Tuning a minibinder against an invasion associated locus B protein

The target is an invasion associated locus B family protein from Paracoccaceae, and the sequence used here may be just one domain of it. The binding site spans strands and neighbouring loops, where hydrophobic side chains lie among charged ones.

Target sequence: MRSALFAICLFAALPAIAQDRAGNNTPGDWVVTHQKHFGLWDSVCDERAEADAMTRRCYIRYVDVFSPRPDFAAHFLFVTPEADGVRIEYGSEPGTRFARGGNRIESDGAVVWSTDRAACLTGGSCVFAGVEAADLYARLKQGGAWRFDFADRHGHIRSLDWNLAPFAEAAADFEAEAAARGLR

The starting design is a helical minibinder of 93 residues: MVNLENLMEYLEKLKIEIAAERRKTKDPKKASKLADEILFAAGVSGVAYSLQEKGEKTASLEALKKAVKEYSPSRTKELAKAIIKFLEEEDKK

Predicted structure:
């Protein structure tokens, strides 16, 4: 539901609590209308009846929780449509801490993308929009590996790799399904 | 008052258990629901962690129950009830 945008001007200082953040755990009765798996990458669409309209969403989602017991790591990625591109949100288990250079995409043995943005180096969520999202999205489609070297919230050093080879197929599916629903 | 580190540990165990079940299931709808539950638990973990970063060791039962309700889509309703029950038991200590 996006009907409150005009009224939200008074709420600009509040968290975006009414914000529709597809794929991220938002309240409501979302019904899945499309789901396809590409390795660990999901292309999903869902919908919810609101007061006088159907709200539809499509997104790419990666939810990775692995634990060599007793240890724990959780990392998430969401790609959602925007009017002229995509929004990308990366999140990790709260308390996760990356060294500089520990959050990067590699291809053919070279770093082709990285971030040292504070929000991306600490647990929680970091968001890419506009040109930064377009750049990252294009790099994800090229494949390679997204590599994470971090300390978990218990202080243990961990490494995690995401295989990006299936991402281009997930992106193609996501783009087609979003277009079919008028979301791009 | 609810101990925030105990809550963080509980949510960590919960996410691990749900992820293990998700890896075992062959039903795509169940796998999607379990992913929603992991993300829900991660949201609650984020609230608890934010309070710990401000220096809090405990938080009120009422505040934490509100946070659980704010993060709970309908598909995670049973998990939300389990988390609330944990919060109530912690509050008694």
């Amino acid at each position: 539901m996006r009907s409150a945008l005009f009224a939200i001007c008074l709420f600009a200082a509040l968290p975006a609590i009414a914000q529709d953040r597809a794929g991220n755990n938002t309240p409501g009765d979302w019904v899945v209308t499309h789901q396809k798996h590409f390795g660990l990458w999901d292309s999903v669409c869902d919908e919810r009846a609101e007061a006088d309209a159907m709200t539809r969403r499509c997104y790419i989602r990666y939810v990775d929780v692995f634990s060599p017991r007793p240890d724990f790591a959780a990392h998430f990625l969401f790609v959602t449509p925007e009017a002229d591109g995509v929004r990308i949100e990366y999140g990790s288990e709260p308390g996760t801490r990356f060294a500089r250079g520990g959050n990067r995409i590699e291809s053919d043995g070279a770093v082709v993308w990285s971030t040292d943005r504070a929000a991306c180096l600490t647990g929680g969520s970091c968001v890419f929009a506009g040109v930064e999202a377009a750049d990252l999205y294009a790099r994800l489609k090229q494949g390679g590996a997204w590599r994470f070297d971090f300390a978990d919230r218990h202080g243990h050093i961990r490494s995690l790799d995401w295989n990006l080879a299936p991402f281009a197929e997930a992106a193609a599916d996501f783009e087609a399904e979003a277009a079919a629903r008028g979301l791009r | 008052m609810v101990n925030l580190e105990n809550l963080m540990e509980y949510l960590e165990k919960l996410k691990i258990e749900i992820a293990a079940e998700r890896r075992k299931t062959k039903d795509p709808k169940k796998a999607s629901k379990l992913a929603d539950e992991i993300l829900f638990a991660a949201g609650v973990s984020g609230v608890a962690y934010s309070l710990q970063e401000k220096g809090e060791k405990t938080a009120s039962l009422e505040a934490l129950k509100k946070a659980v309700k704010e993060y709970s889509p309908s598909r995670t309703k049973e998990l939300a009830k389990a988390i609330i029950k944990f919060l109530e038991e912690e509050d008694k200590k």

Every structure and outcome here is computed rather than measured, so real binding may differ. Each round changes the current lead, which at first is the starting design.

Round 1 pairs I16L in helix 1 with S74H in a loop. Put simply, the binder is predicted to stick about as tightly as before. Leu16 only grazes the target, whereas Ile16 rests against target Ser67 and Phe72. His74 still touches target Asp29 but lacks the serine's hydrogen bonds to that residue and Gly28. Neither swap is kept.

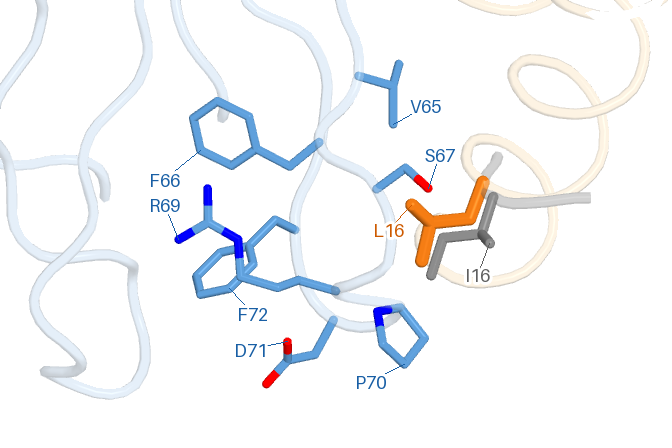
I16L, with the old side chain in gray, the new one in orange, and target residues including Val65, Ser67 and Phe72 in blue. These views use one predicted model apiece and draw its polar contacts as dashes; a bond that most other predictions lack is treated as absent in the text.

Round 2 tries L39Y and E53A, both in helix 2. The predicted affinity trails far behind that of the current lead. Tyr39 retains the leucine's contact with target Phe76 and Phe78, but leaves Val63 and reaches Arg21 and Asn25 as the binder shifts. Position 53 has no steady contact either way, so the larger, more polar tyrosine is the likelier culprit.

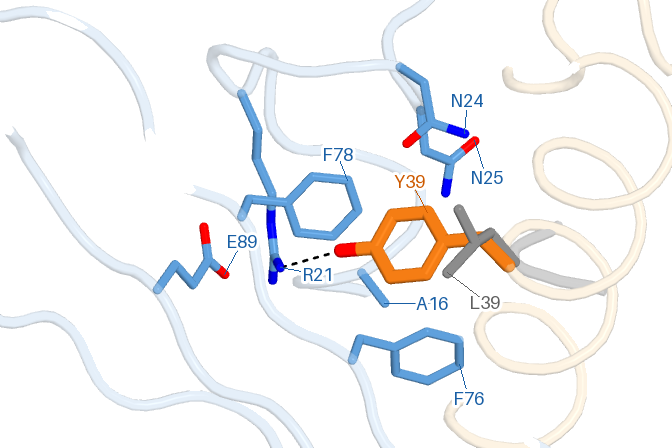
L39Y with target Arg21, Asn25, Phe76 and Phe78.

Round 3 sets I16L alone against the current lead, and predicted binding is roughly a tie. This time leucine meets target Ser67 and Phe72 just as isoleucine does, suggesting that either hydrophobic shape fits. Ile16 stays.

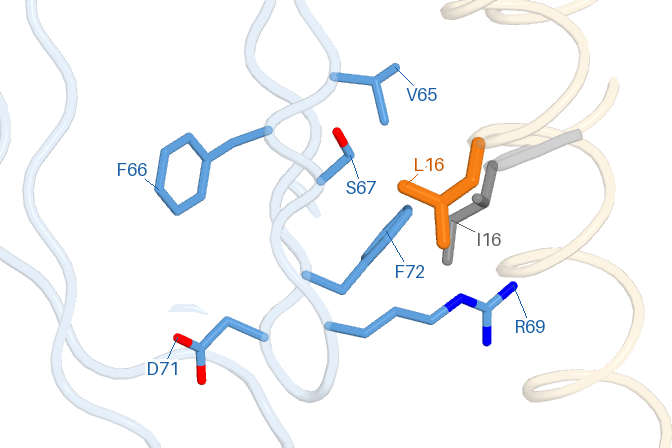
I16L beside target Ser67 and Phe72.

Round 4 makes the swap S50A in helix 2. The binder is expected to stick more tightly. Ser50 has no steady target contact and Ala50 merely brushes target Cys9, so the contacts explain little. Alanine's preference for helices may help. This variant becomes the current lead.

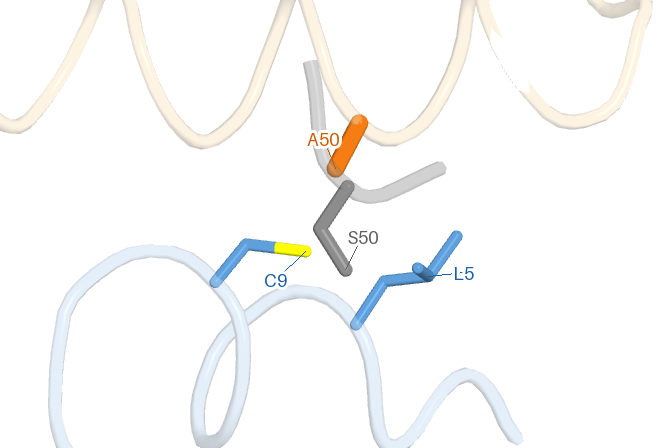
S50A near target Leu5 and Cys9.

Round 5 combines S32V and G43K in helix 2. The modelled affinity exceeds that of the current lead. Binder Val32 trades the serine's side-chain hydrogen bonds to target Gln35 and Arg61 for packing against Asp42 and Val44, while the backbone bond to Arg61 remains. Lys43 lies along target Asn24 and Asn25, where glycine hardly makes contact. Closer packing at either position could account for the gain, and both swaps are carried forward.

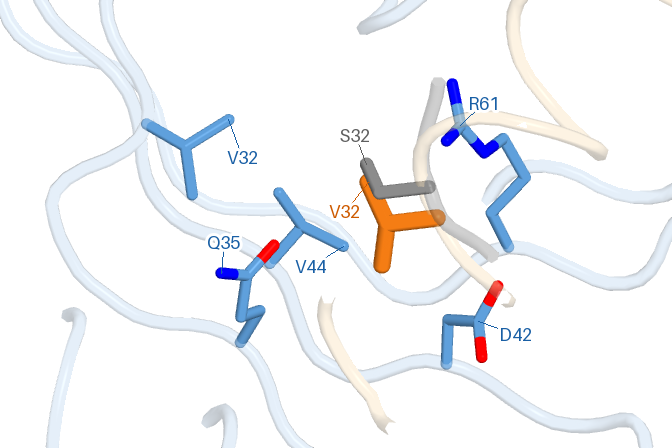
S32V among target Gln35, Asp42, Val44 and Arg61.

Round 6 pits L39V and L51W, both in helix 2, against the current lead: a large advantage to the lead in predicted binding. The shorter Val39 reaches target Phe76 and Phe78 but no longer Asn24, Arg61 or Val63. Trp51 loses the leucine's contact with target Phe6, and the binder moves. Either change could be responsible.

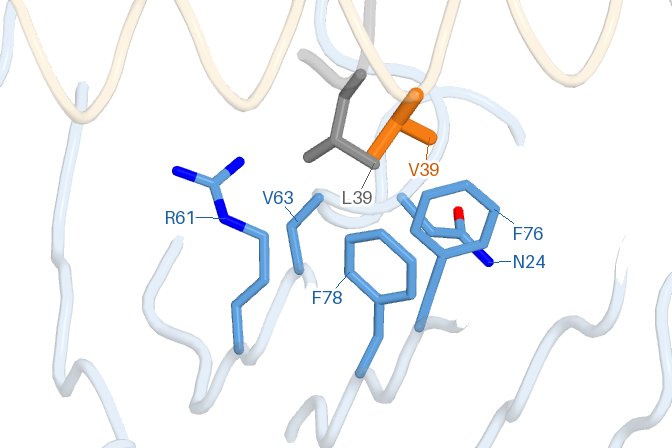
L39V with target Arg61, Val63, Phe76 and Phe78.

Round 7 tests L39A by itself. Put simply, it makes the binder stick less tightly in the prediction. Leu39 nestles among target Asn24, Arg61, Val63, Phe76 and Phe78, while alanine only skims Asn24, Asn25 and Phe76. A methyl group is probably too small to cover this largely hydrophobic patch.

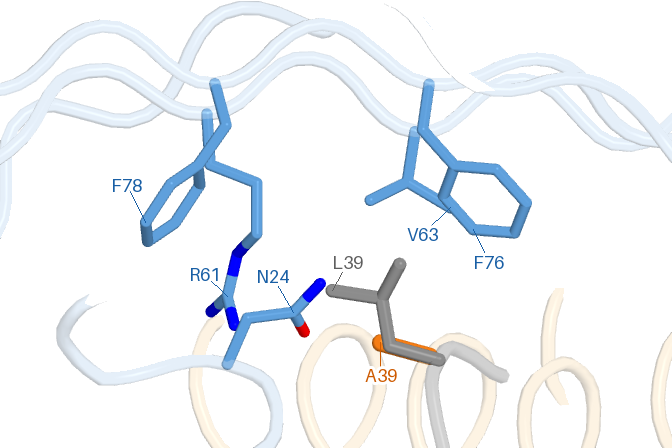
L39A facing target Val63, Phe76 and Phe78.

Round 8 brings M8W to helix 1. Its computed affinity about equals that of the current lead. Tryptophan leans on target Arg153 as methionine does, and the bigger side chain finds no new partner. Met8 stays.

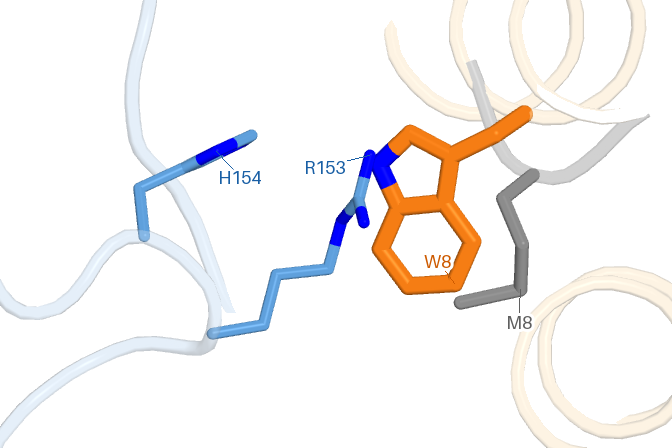
M8W next to target Arg153 and His154.

Round 9 compares V32R and A35V, in helix 2, with the current lead, and the advantage in predicted binding goes to the lead. Arg32 forms a salt bridge with target Asp46 and a hydrogen bond to Tyr59, but it also approaches Arg57 and Arg61, whose positive charges may repel it. Val35 adds target Arg61 to the alanine's contact with Val63. Binder Arg23 also loses its salt bridge to target Asp64, so the cost may have several sources.

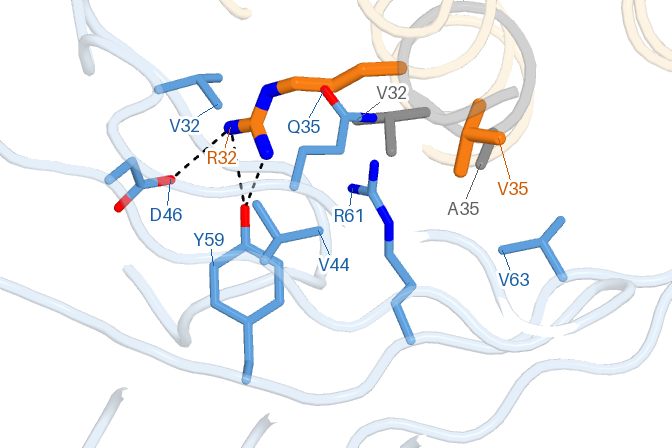
V32R and A35V with target Asp46, Tyr59, Arg61 and Val63.

Round 10 joins R22Y in helix 1 with V32Q in helix 2. The binder is predicted to hold on far less tightly. Arg22 makes a salt bridge with target Asp42 and a hydrogen bond to the Leu40 backbone, and uncharged tyrosine supplies neither. Gln32 makes only glancing contacts where valine sits against target Asp42 and Val44. The binder shifts, plausibly because both swaps loosen the same region.

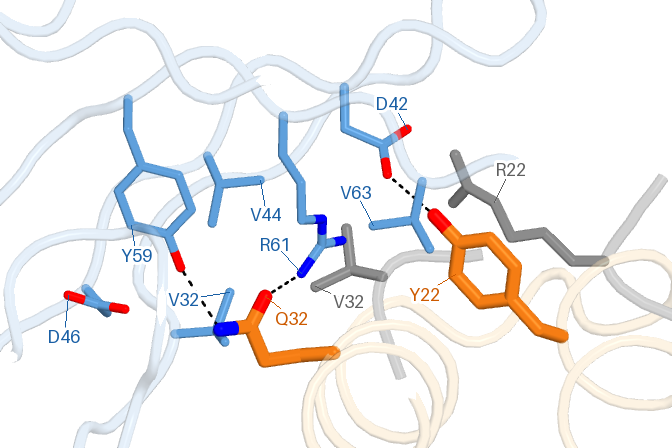
V32Q and R22Y around target Asp42, Val44, Arg61 and Val63.

Round 11 introduces E5W in helix 1 and P28Y in helix 2. The expected affinity falls far short of the current lead's. In the lead, Glu5 pairs with target Arg153, and Pro28 fits against target Gln35, Lys36 and His37. The variant cannot be placed reliably on the target, so its contacts are unknown. A tyrosine too bulky for the proline's spot is one guess.

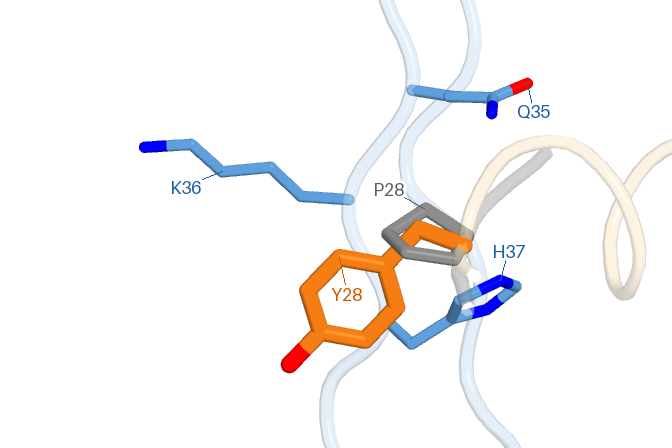
P28Y with target Gln35, Lys36 and His37.

Round 12 sets E12V in helix 1 and Y49W in helix 2 against the current lead: advantage to the variant in modelled binding. Val12 gives up the glutamate's salt bridge to target Arg153, stays against Phe72 and adds Asp71. Trp49 covers target Pro94 and Gly95 as tyrosine does, with a broader ring. Better nonpolar packing at either site may explain the result, which comes even as binder Glu5 and Met8 also let go of Arg153. Both swaps join the current lead.

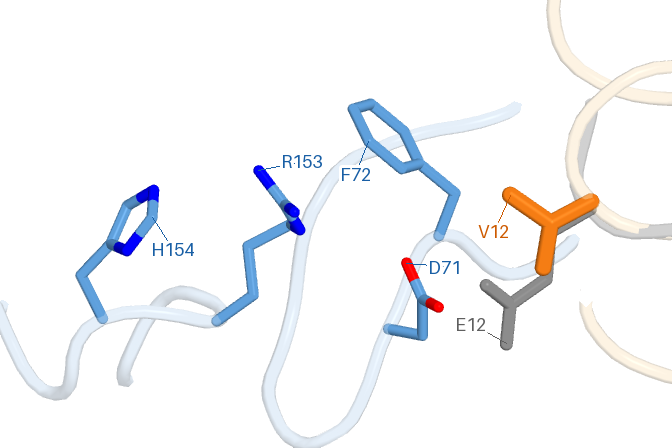
E12V beside target Asp71, Phe72, Arg153 and His154.

Round 13 makes I38P in helix 2 and A67R in helix 3. In short, the binder is expected to stick far less tightly. Pro38 still touches target Val63 and Val65, but proline inside a helix breaks backbone hydrogen bonding and may distort it. Arg67 loses the alanine's contact with target Phe11, an unlikely fit for a long, charged side chain. Either could explain why the binder settles differently.

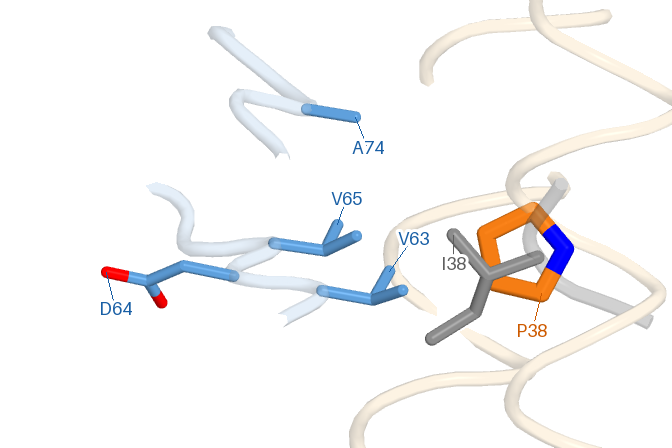
I38P with target Val63, Asp64, Val65 and Ala74.

Round 14 tries R22K in helix 1 with R75Q in a loop. The predicted affinity trails that of the current lead by a wide margin. Lys22 preserves the salt bridge to target Asp42 but not the arginine's hydrogen bonds to the Leu40 and Val63 backbone. Gln75 loses a salt bridge to target Asp46 and hydrogen bonds to Tyr59 and the Trp30 backbone. Arginine's branched tip can serve several partners at once, which probably matters at one or both positions.

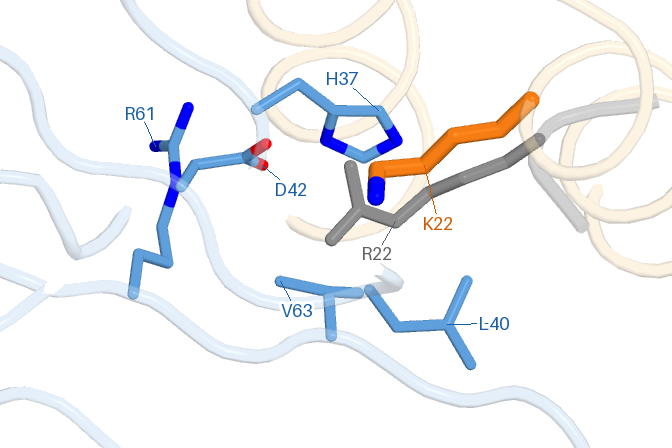
R22K near target Leu40, Asp42 and Val63.

Round 15 weighs L39M and A42S, in helix 2, against the current lead, and computed binding favors the lead. Met39 holds on to target Val63, Phe76 and Phe78 but misses Asn25 and Arg61. Ser42 has only a faint version of the alanine's contact with target Glu93. Both seem to fit more loosely, though their effects cannot be separated.

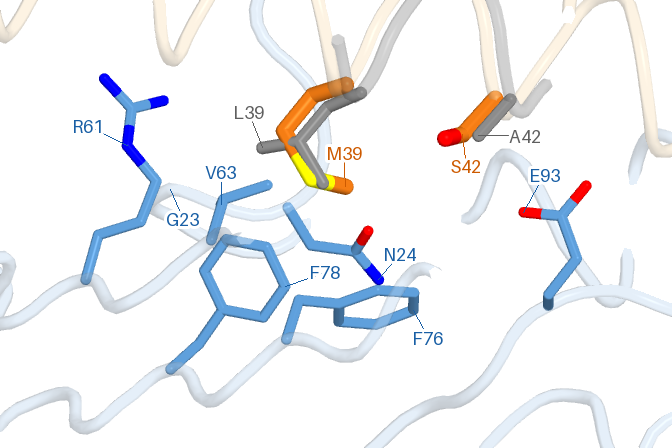
L39M and A42S with target Val63, Phe76, Phe78 and Glu93.

Round 16 places R23F in helix 1. Put simply, the binder is predicted to stick far less tightly. Arg23 lies against target Leu40, forms a salt bridge with Asp64 and hydrogen bonds to the Val65 backbone. A phenyl ring cannot make those polar links, which may be why no dependable bound arrangement emerges.

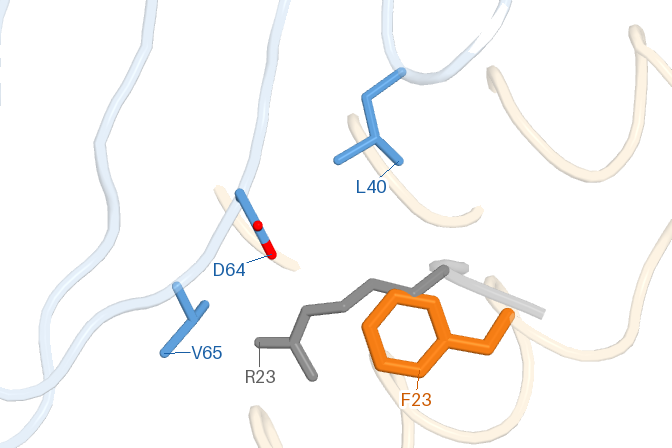
R23F, laid onto the earlier design's pose, with target Leu40, Asp64 and Val65.

The best design overall comes from round 12. It carries E12V, S32V, G43K, Y49W and S50A, has a confidently modelled interface, and is predicted to bind far better than the start.

Final sequence: MVNLENLMEYLVKLKIEIAAERRKTKDPKKAVKLADEILFAAKVSGVAWALQEKGEKTASLEALKKAVKEYSPSRTKELAKAIIKFLEEEDKK

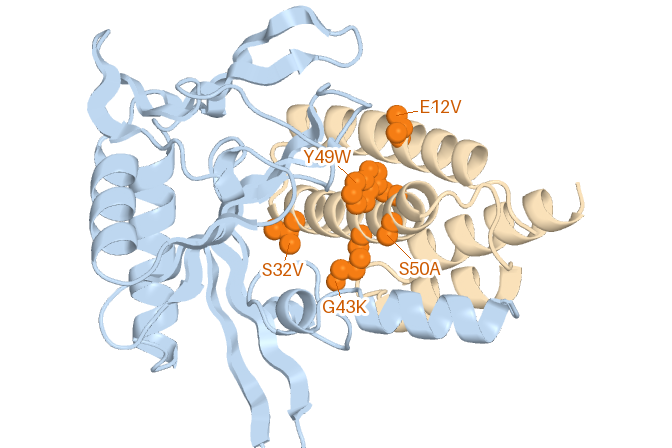
The whole final complex, with the target in pale blue, the binder in pale orange and the side chains that differ from the start as orange spheres.

So what does this target want from a binder? The predictions favor a hydrophobic centre, with binder Ile38 and Leu39 together covering target Val63, Val65, Phe76 and Phe78. Leucine fares best at position 39: alanine weakens predicted binding, as do valine, methionine and tyrosine, though these last were tried only alongside other swaps.

Around that centre, the predictions favor binder arginines at 22, 23 and 75, paired with target Asp42, Asp64 and Asp46 respectively and bonded to nearby backbone. The evidence is clearest for Arg23, which was changed alone. They also favor alanine at binder position 50 and, as pairs, Val32 with Lys43 and Val12 with Trp49. Positions 8 and 16 each tolerate another hydrophobic residue, and contact with target Arg153 appears dispensable.

Above all, the predictions argue against removing those arginines or underfilling position 39. More tentatively, since these came in paired swaps, they discourage long polar side chains at binder position 32, proline at 38, and bulky replacements at 28, 51 and 67.